Prefoldin subunit alpha and a nanobody: questions and answers on the binding surface

The target is prefoldin subunit alpha from Pyrodictiaceae, part of a chaperone that passes unfolded proteins to a chaperonin: MPDAVSFYRELEELSQRHAKLVKRLEMYTRRLKVDPSDEELQERVLLYLRKLRVIRNKLIRRLEEGIDFSDQSSASIAAKEGIEILSEYMVLGGLYLEKEALQDVLKLAESKRGARLLETAIEDIKRDIEEVNRLEELLQQLHG
The binder is a nanobody, and this is its starting sequence, the first to serve as the current lead: EVQLVESGGGLVQAGGSLRLSCVASGITSSDSLMAWYRQPPGNERDWVATIFVDFEQYADSVKGRFTVSRDNAKNTLYLQMNSLEPEDTATYYCWDFQAAIWGQGTLVTVSS

Computed backbone of the complex, before any changes:
Amino acid sequence: MPDAVSFYRELEELSQRHAKLVKRLEMYTRRLKVDPSDEELQERVLLYLRKLRVIRNKLIRRLEEGIDFSDQSSASIAAKEGIEILSEYMVLGGLYLEKEALQDVLKLAESKRGARLLETAIEDIKRDIEEVNRLEELLQQLHG
Amino acid sequence: EVQLVESGGGLVQAGGSLRLSCVASGITSSDSLMAWYRQPPGNERDWVATIFVDFEQYADSVKGRFTVSRDNAKNTLYLQMNSLEPEDTATYYCWDFQAAIWGQGTLVTVSS
């Protein structure tokens, strides 16, 4: 069970990486909307879906393990406050944007406009959306 | 050694503007979670604004008047304060949540 300081460091690093990956996913998805049959763009979208999946799964695992908040040092108190702020950022910003991008990808996959590679991933994309919802729920439980 | 040094405070008339700076030394992480707090005379430290990556959040009392930003190349956090009110009088501090230390702060006094 990680302590608050170690979890804060991981959450901050992963949240920064997540933000960059969501921006890349948004960019490639926008370009793919112009020509959904473009296989190189579909491969790029699928790559970023997989990278985002790694981050989500790591955070879900850490949150399911639980975090040790028992240390009352000033560093641990600051880490707890930072965790609350980053959790709010992820729920209201980062994961919200990811969910919007995933829904756009799912629409392309289901559009019958020649997105053949995305079509093979429909069930994975649906599971990704469910995992975003689960991560939001886990982060909200840290507030309560 | 991690240090945060705030500057830019002073005396200003109500309705005026000031720009505060916070220079971070020993901190190499760009886009990290940082915040501005303020401590009015004789009162507790209050949260003012937070920045993470390109996300900004503000206390209701300053929303629309204050803007937080940063220059990662200079390791500097900024607080642009417009339409200042006497209630904004306080010592202002920047904060890095990983370093968990306070600087000396910079005093802002808003006269009516």

Which part of the target does the nanobody face? A helical surface. One stretch offers Tyr8, Arg9, Glu12, Glu13, Ser15, Gln16 and Ala19; another offers Ala75, Ala78, Glu81, Gly82, Ile85, Leu86, Glu88 and Tyr89. It mixes greasy patches with acidic ones. Binder residues are counted straight along the chain, not by an antibody scheme.

How far can the answers be trusted? Structures and binding effects here are all computed; none has been measured.

Take the S29A and L33A substitutions together, both in the first binding loop (CDR1). In the current lead, Ser29 only grazes the target's Gln16, while Leu33 nestles against Tyr8, Gly82, Ile85 and Leu86 and its backbone hydrogen-bonds to Glu12. Is the pair an upgrade?

No, a large downgrade is predicted. The model no longer places the binder with confidence, so there are no new contacts to read. Alanine is much smaller than leucine, which probably leaves the greasy patch poorly filled, though the pair doesn't separate the two substitutions.

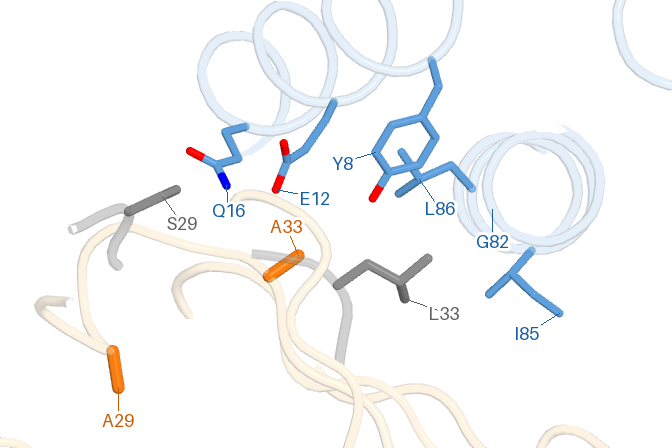
Close-up of L33A and S29A, with old side chains in gray, new ones in orange and the target's Tyr8, Glu12, Gln16, Gly82, Ile85 and Leu86 in blue. Here and below, any dashes link polar atoms that lie close in one sampled model; the text counts only contacts that most of the models share.

Phe97, in the third loop (CDR3), lies against the target's Tyr8, Glu81, Gly82 and Ile85. Would the F97S mutant hurt the binder's grip on the target?

Yes, it is predicted to weaken binding severely, again with no trustworthy placement. Serine is small and polar, so it likely can't replace the broad greasy contact of a phenylalanine ring.

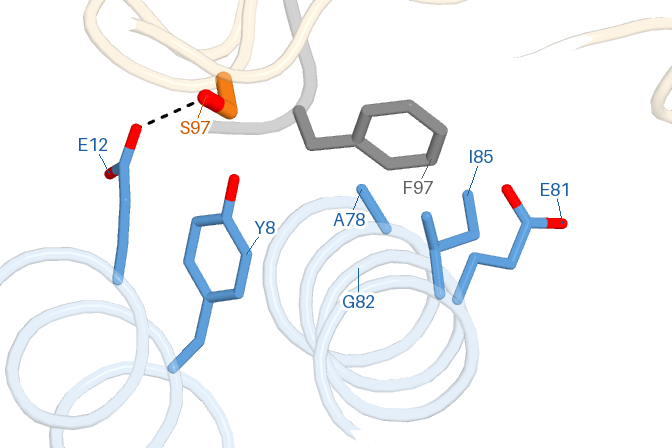
Close-up of F97S with the target's Tyr8, Glu12, Ala78, Glu81, Gly82 and Ile85.

Now V53F in the second loop (CDR2) together with A100L in CDR3. Val53 sits on the target's Gln16 and Ala19; Ala100 just reaches Ala78. Could you say whether this pair tends to improve or spoil binding?

It tends to spoil it, and badly, by the model's estimate. The complex can't be placed reliably. Both new side chains are larger than the old ones, so crowding is a fair guess, but which one matters more is unknown.

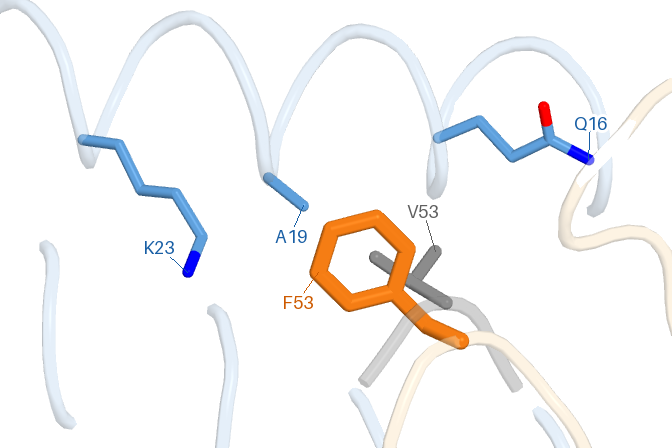
Close-up of V53F with the target's Gln16, Ala19 and Lys23.

Phe55, in CDR2, rests on the target's Tyr89. Determine whether the F55L mutant retains, exceeds or falls short of the binding of the current lead.

It falls far short, according to the prediction, and its pose is unreliable. Leucine is greasy but not aromatic, which suggests that the ring itself matters beside Tyr89.

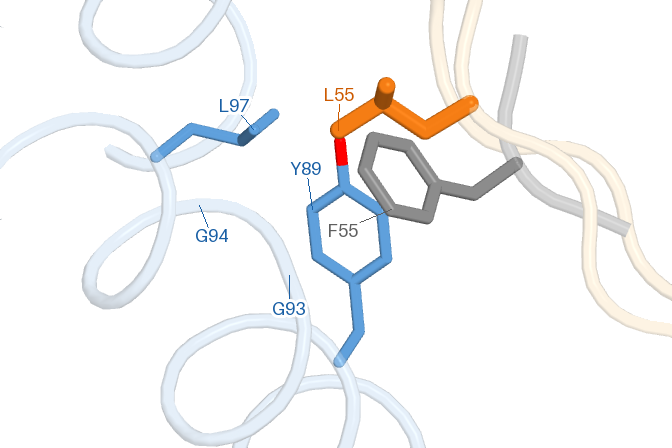
Close-up of F55L with the target's Tyr89, Gly93, Gly94 and Leu97.

D31N and L33F are both in CDR1. Asp31 only brushes the target's Gln16; Leu33 has the greasy contacts and backbone bond already described. Classify the pair's effect on binding as increased, decreased or unchanged.

Decreased, and strongly, in the computed ranking, with no dependable pose. Phenylalanine is bulkier than leucine and may not fit the same space, but the loss of aspartate's charge came along with it, so the cause stays open.

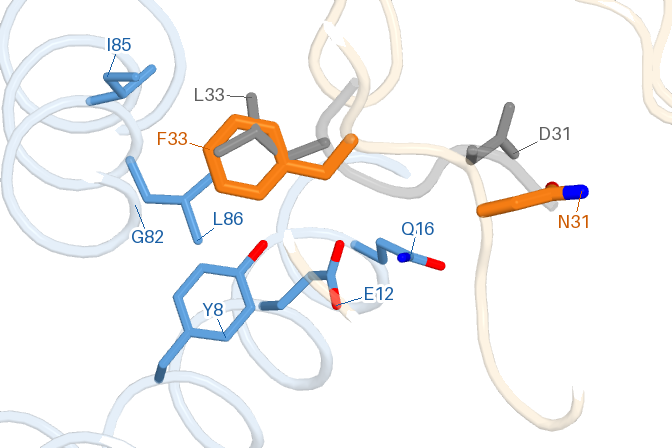
Close-up of L33F and D31N, laid onto the earlier design's pose, with the target's Tyr8, Glu12, Gln16, Gly82, Ile85 and Leu86.

Phe52, in CDR2, spreads over the target's Glu12, Ser15, Gln16, Leu86 and Tyr89. Is F52M an upgrade?

No, it is predicted to be a steep downgrade, and the model loses confidence in the placement. Methionine is greasy and fairly large but has no ring, so an aromatic side chain seems to be wanted here.

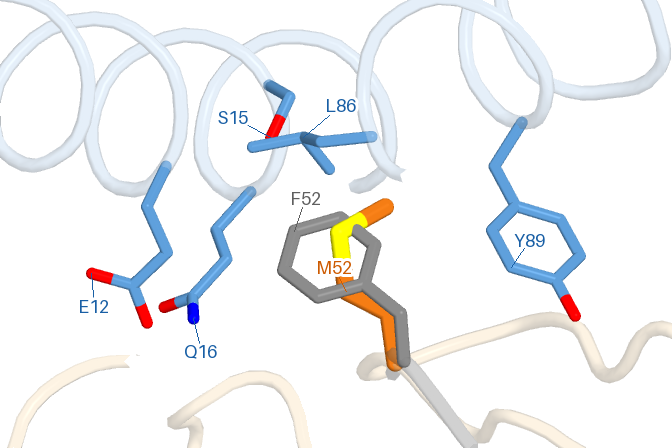
Close-up of F52M with the target's Glu12, Ser15, Gln16, Leu86 and Tyr89.

Leu33 comes up again, this time alone. Would the L33K mutant hurt the binder's grip on Tyr8, Gly82, Ile85 and Leu86?

Yes, a severe weakening is predicted, without a believable pose. Lysine brings a positive charge to a spot lined largely by greasy residues, which is probably costly even with Glu12 nearby.

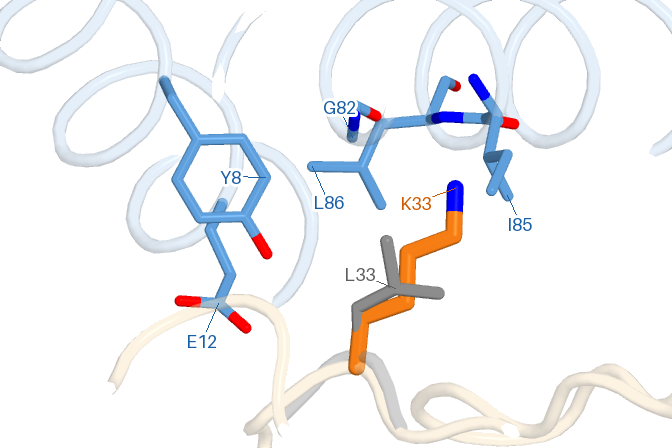
Close-up of L33K, laid onto the earlier design's pose, with the target's Tyr8, Glu12, Gly82, Ile85 and Leu86.

V53L and F97L arrive together. Val53 covers the target's Gln16 and Ala19, and Phe97 covers Tyr8, Glu81, Gly82 and Ile85. Do these substitutions tend to improve or spoil binding?

They tend to spoil it, with a large predicted loss and no firm placement. Leucine keeps the greasiness of Phe97 but not its ring, a plausible weakness, though V53L may share the blame.

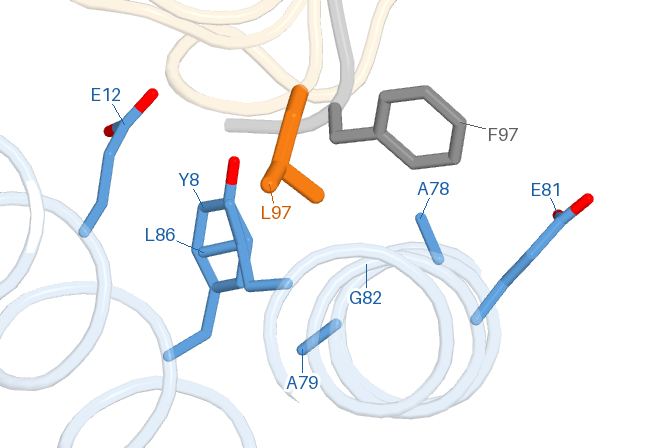
Close-up of F97L, laid onto the earlier design's pose, with the target's Tyr8, Glu12, Ala78, Ala79, Glu81, Gly82 and Leu86.

Ala100, near the end of CDR3, makes only slight contact with the target's Ala78. Determine whether the A100Q mutant retains, exceeds or falls short of the current lead's binding.

It exceeds it, by a clear predicted margin, and becomes the current lead. Gln100's side chain hydrogen-bonds to the backbone of Ala75 and lies against Ala75 and Ala78, while Val53 loses its contact with Gln16. A longer, polar side chain likely gains a bond that alanine can't make.

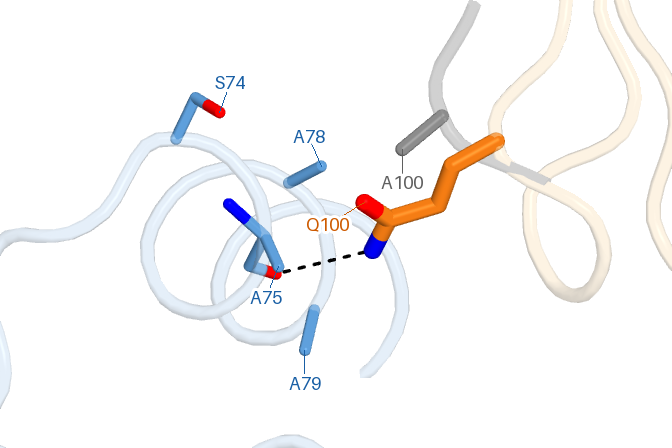
Close-up of A100Q with the target's Ser74, Ala75, Ala78 and Ala79.

In this new lead, Asp31 of CDR1 sits against the target's Gln16. Classify the effect of D31S on binding as increased, decreased or unchanged.

Decreased, by a large predicted amount, with no confident placement. Serine is smaller and uncharged, but one contact with Gln16 doesn't explain so big a drop.

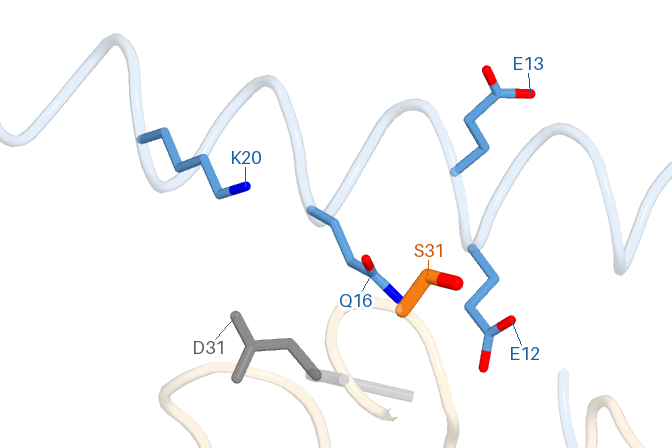
Close-up of D31S, laid onto the earlier design's pose, with the target's Glu12, Glu13, Gln16 and Lys20.

F52N and F55V alter two CDR2 phenylalanines at once. Phe52 covers the target's Glu12, Ser15, Gln16, Leu86 and Tyr89; Phe55 covers Tyr89. Is this an upgrade?

No, a heavy downgrade is expected, and the pose dissolves into uncertainty. Both rings are gone, which probably strips away much of the contact around Tyr89; the pair can't show how the loss divides.

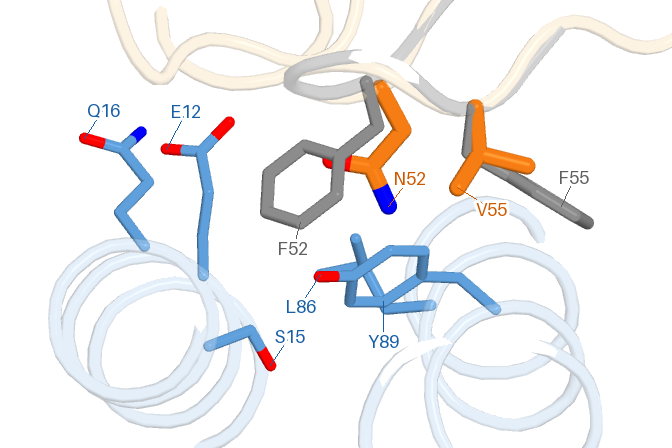
Close-up of F52N and F55V, laid onto the earlier design's pose, with the target's Glu12, Ser15, Gln16, Leu86 and Tyr89.

What if only Phe52 changes, with the same five target neighbors at stake? Would the F52S mutant hurt the binder's grip?

Yes, binding is predicted to weaken greatly, and no pose stands out. Serine is too small and polar to be a likely stand-in for that wide aromatic surface.

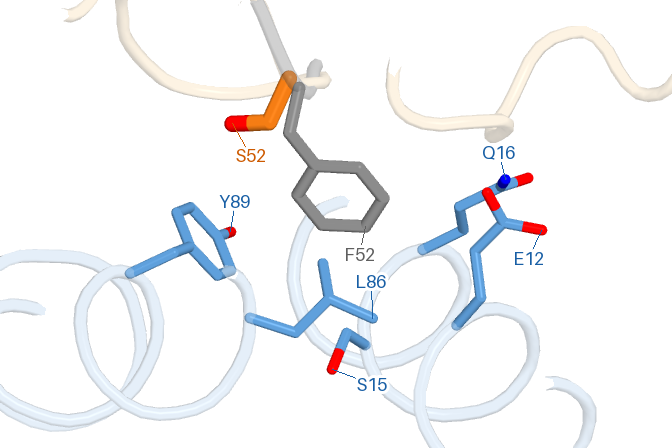
Close-up of F52S, laid onto the earlier design's pose, with the target's Glu12, Ser15, Gln16, Leu86 and Tyr89.

F55L returns, now joined by Q98Y in CDR3. Phe55 rests on the target's Tyr89, and Gln98 lightly meets Tyr8, Arg9 and Glu12. Does the pair tend to improve or spoil binding?

It tends to spoil it, with a large predicted drop and an unsettled pose. F55L alone had already looked this damaging in the starting design, so the result says little about tyrosine at 98.

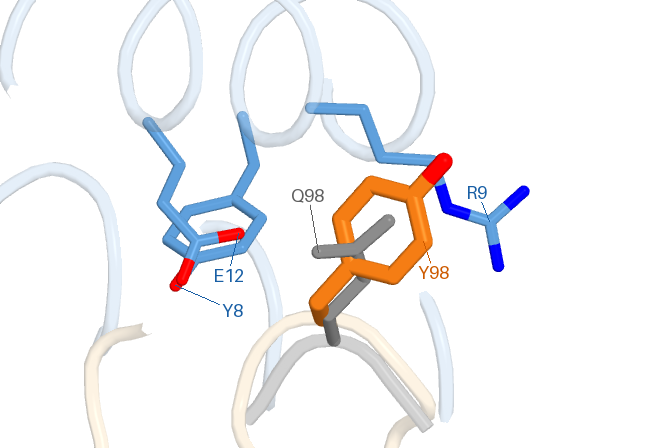
Close-up of Q98Y with the target's Tyr8, Arg9 and Glu12.

V53I and Q98R come next. Val53 now touches only the target's Ala19, and Gln98 still has just light contact with Tyr8, Arg9 and Glu12. Determine whether this mutant retains, exceeds or falls short of the current lead's binding.

It exceeds it, clearly, in the prediction, and takes over as the current lead. Arg98 forms salt bridges with Glu12 and Glu13, while Ile53 makes only faint contacts. Ser30 gains a backbone hydrogen bond to Gln16, but Asp31's packing on Gln16 and Asp54's salt bridge with Lys23 disappear. Positive arginine facing two acids is the likeliest source of the gain, though the pair leaves V53I's share unknown.

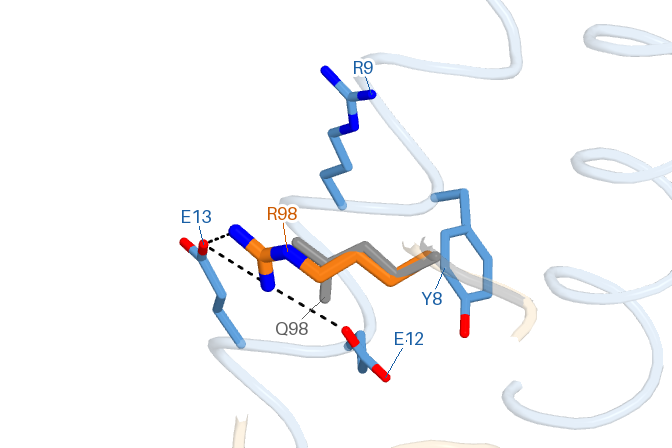
Close-up of Q98R with the target's Tyr8, Arg9, Glu12 and Glu13.

Ser30, in CDR1, now meets the target's Gln16 through a backbone hydrogen bond. Classify the effect of S30D on binding as increased, decreased or unchanged.

Essentially unchanged, the model predicts, so the current lead stays. Asp30 keeps the same backbone bond, which fits the result, since that bond doesn't use the side chain.

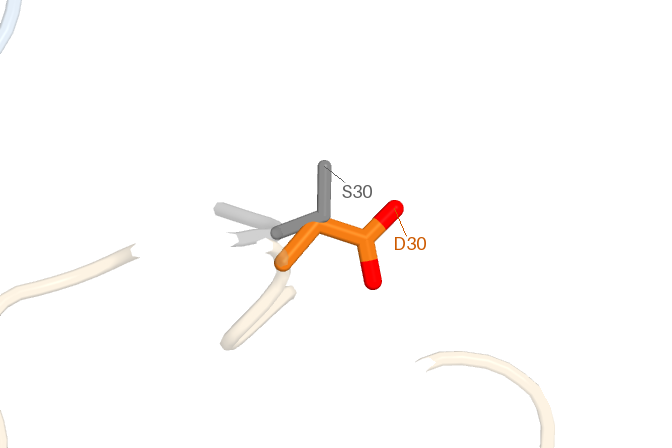
Close-up of S30D, where no target residue is close enough to be drawn.

W95Y and R98K both fall in CDR3. Trp95 just meets the target's Ala78; Arg98 holds its salt bridges to Glu12 and Glu13. Is the pair an upgrade?

No, a plain downgrade is predicted, though not a collapse. Tyr95 sits more firmly on Ala78, and Lys98 rests on Glu12 but makes no salt bridge. Losing those charge pairs is the likely cost, even though lysine is also positive; the pair doesn't prove it.

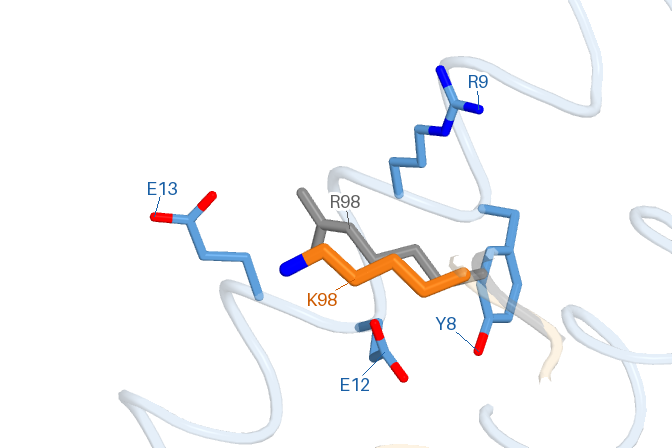
Close-up of R98K with the target's Tyr8, Arg9, Glu12 and Glu13.

S29T and L33R return to CDR1. Ser29 skims the target's Gln16, and Leu33 keeps its place on Tyr8, Gly82, Ile85 and Leu86, with its backbone bond to Glu12. Would this mutant hurt the binder's grip?

Yes, very badly, by the computed ranking, and the placement can't be trusted. A large charged arginine probably suits this greasy spot poorly, as lysine did, but S29T isn't tested separately.

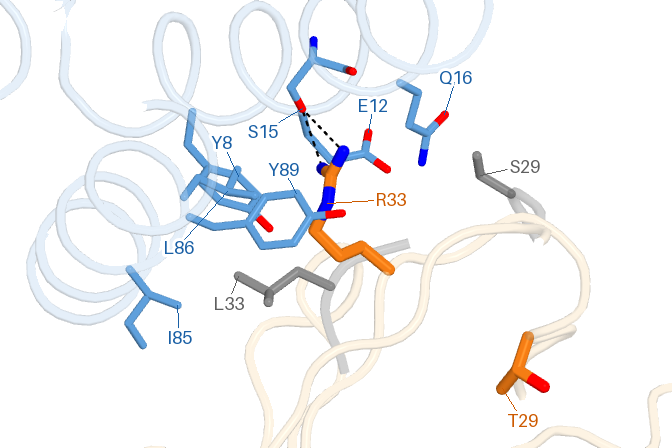
Close-up of L33R and S29T with the target's Tyr8, Glu12, Ser15, Gln16, Ile85, Leu86 and Tyr89.

D31Q joins F52I. Asp31 now has a backbone hydrogen bond to the target's Gln16, and Phe52 still spans Glu12, Ser15, Gln16, Leu86 and Tyr89. Does the pair tend to improve or spoil binding?

It tends to spoil it, by a wide predicted margin, with no clear pose. Isoleucine is greasy but lacks a ring, which may be the trouble at 52, while D31Q also removes a charge.

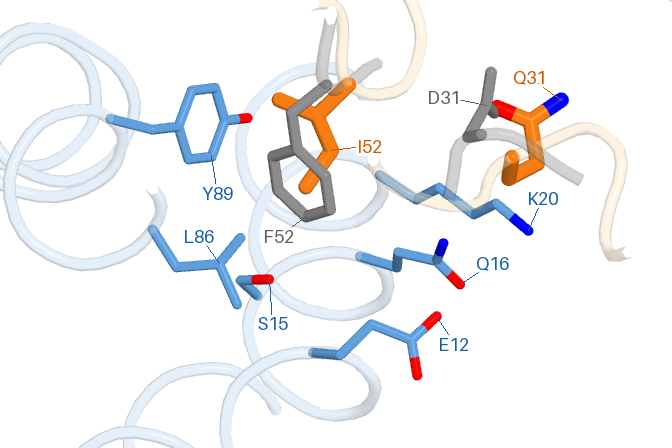
Close-up of F52I and D31Q with the target's Glu12, Ser15, Gln16, Lys20, Leu86 and Tyr89.

Which design ends up best? The one carrying A100Q, V53I and Q98R, predicted to bind far better than the starting design, with a confident modelled interface: EVQLVESGGGLVQAGGSLRLSCVASGITSSDSLMAWYRQPPGNERDWVATIFIDFEQYADSVKGRFTVSRDNAKNTLYLQMNSLEPEDTATYYCWDFRAQIWGQGTLVTVSS

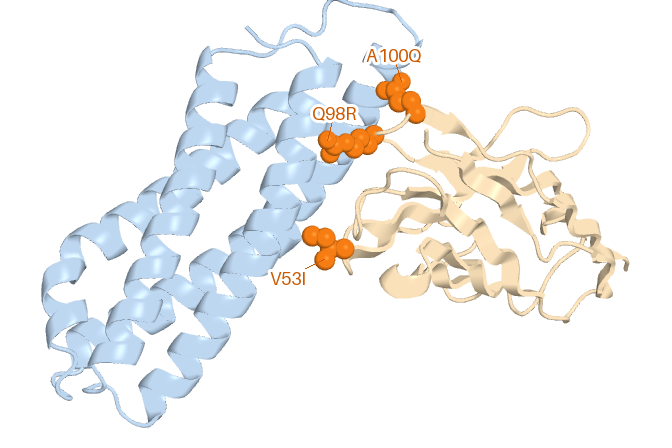
The whole final complex, with the target in pale blue, the binder in pale orange and the side chains that differ from the start as orange spheres.

What does this target want from a binder? The predictions favor a greasy, aromatic core with polar and charged contacts around it. At 52, keep phenylalanine: methionine and serine each fail alone, and asparagine and isoleucine fail in pairs. At 55, phenylalanine is also favored, since leucine fails alone. At 97, serine fails alone, and leucine fails alongside V53L.

At 33, leucine looks like the right size and character. Lysine fails alone; alanine, phenylalanine and arginine fail with partners, so their verdicts are less certain. At 31, keep aspartate: serine fails alone, asparagine and glutamine fail in pairs, and the contacts don't fully say why.

At the rim, the predictions favor glutamine at 100, for its bond to the backbone of Ala75, and probably arginine at 98, facing Glu12 and Glu13. Lysine at 98 looks weaker, though it was tried only with W95Y. Position 30 tolerates aspartate. Position 53 is unsettled: isoleucine appears in the best design, while phenylalanine and leucine appear only in failing pairs. Above all, avoid trading the core's rings for smaller or ringless side chains, or putting a positive charge at 33.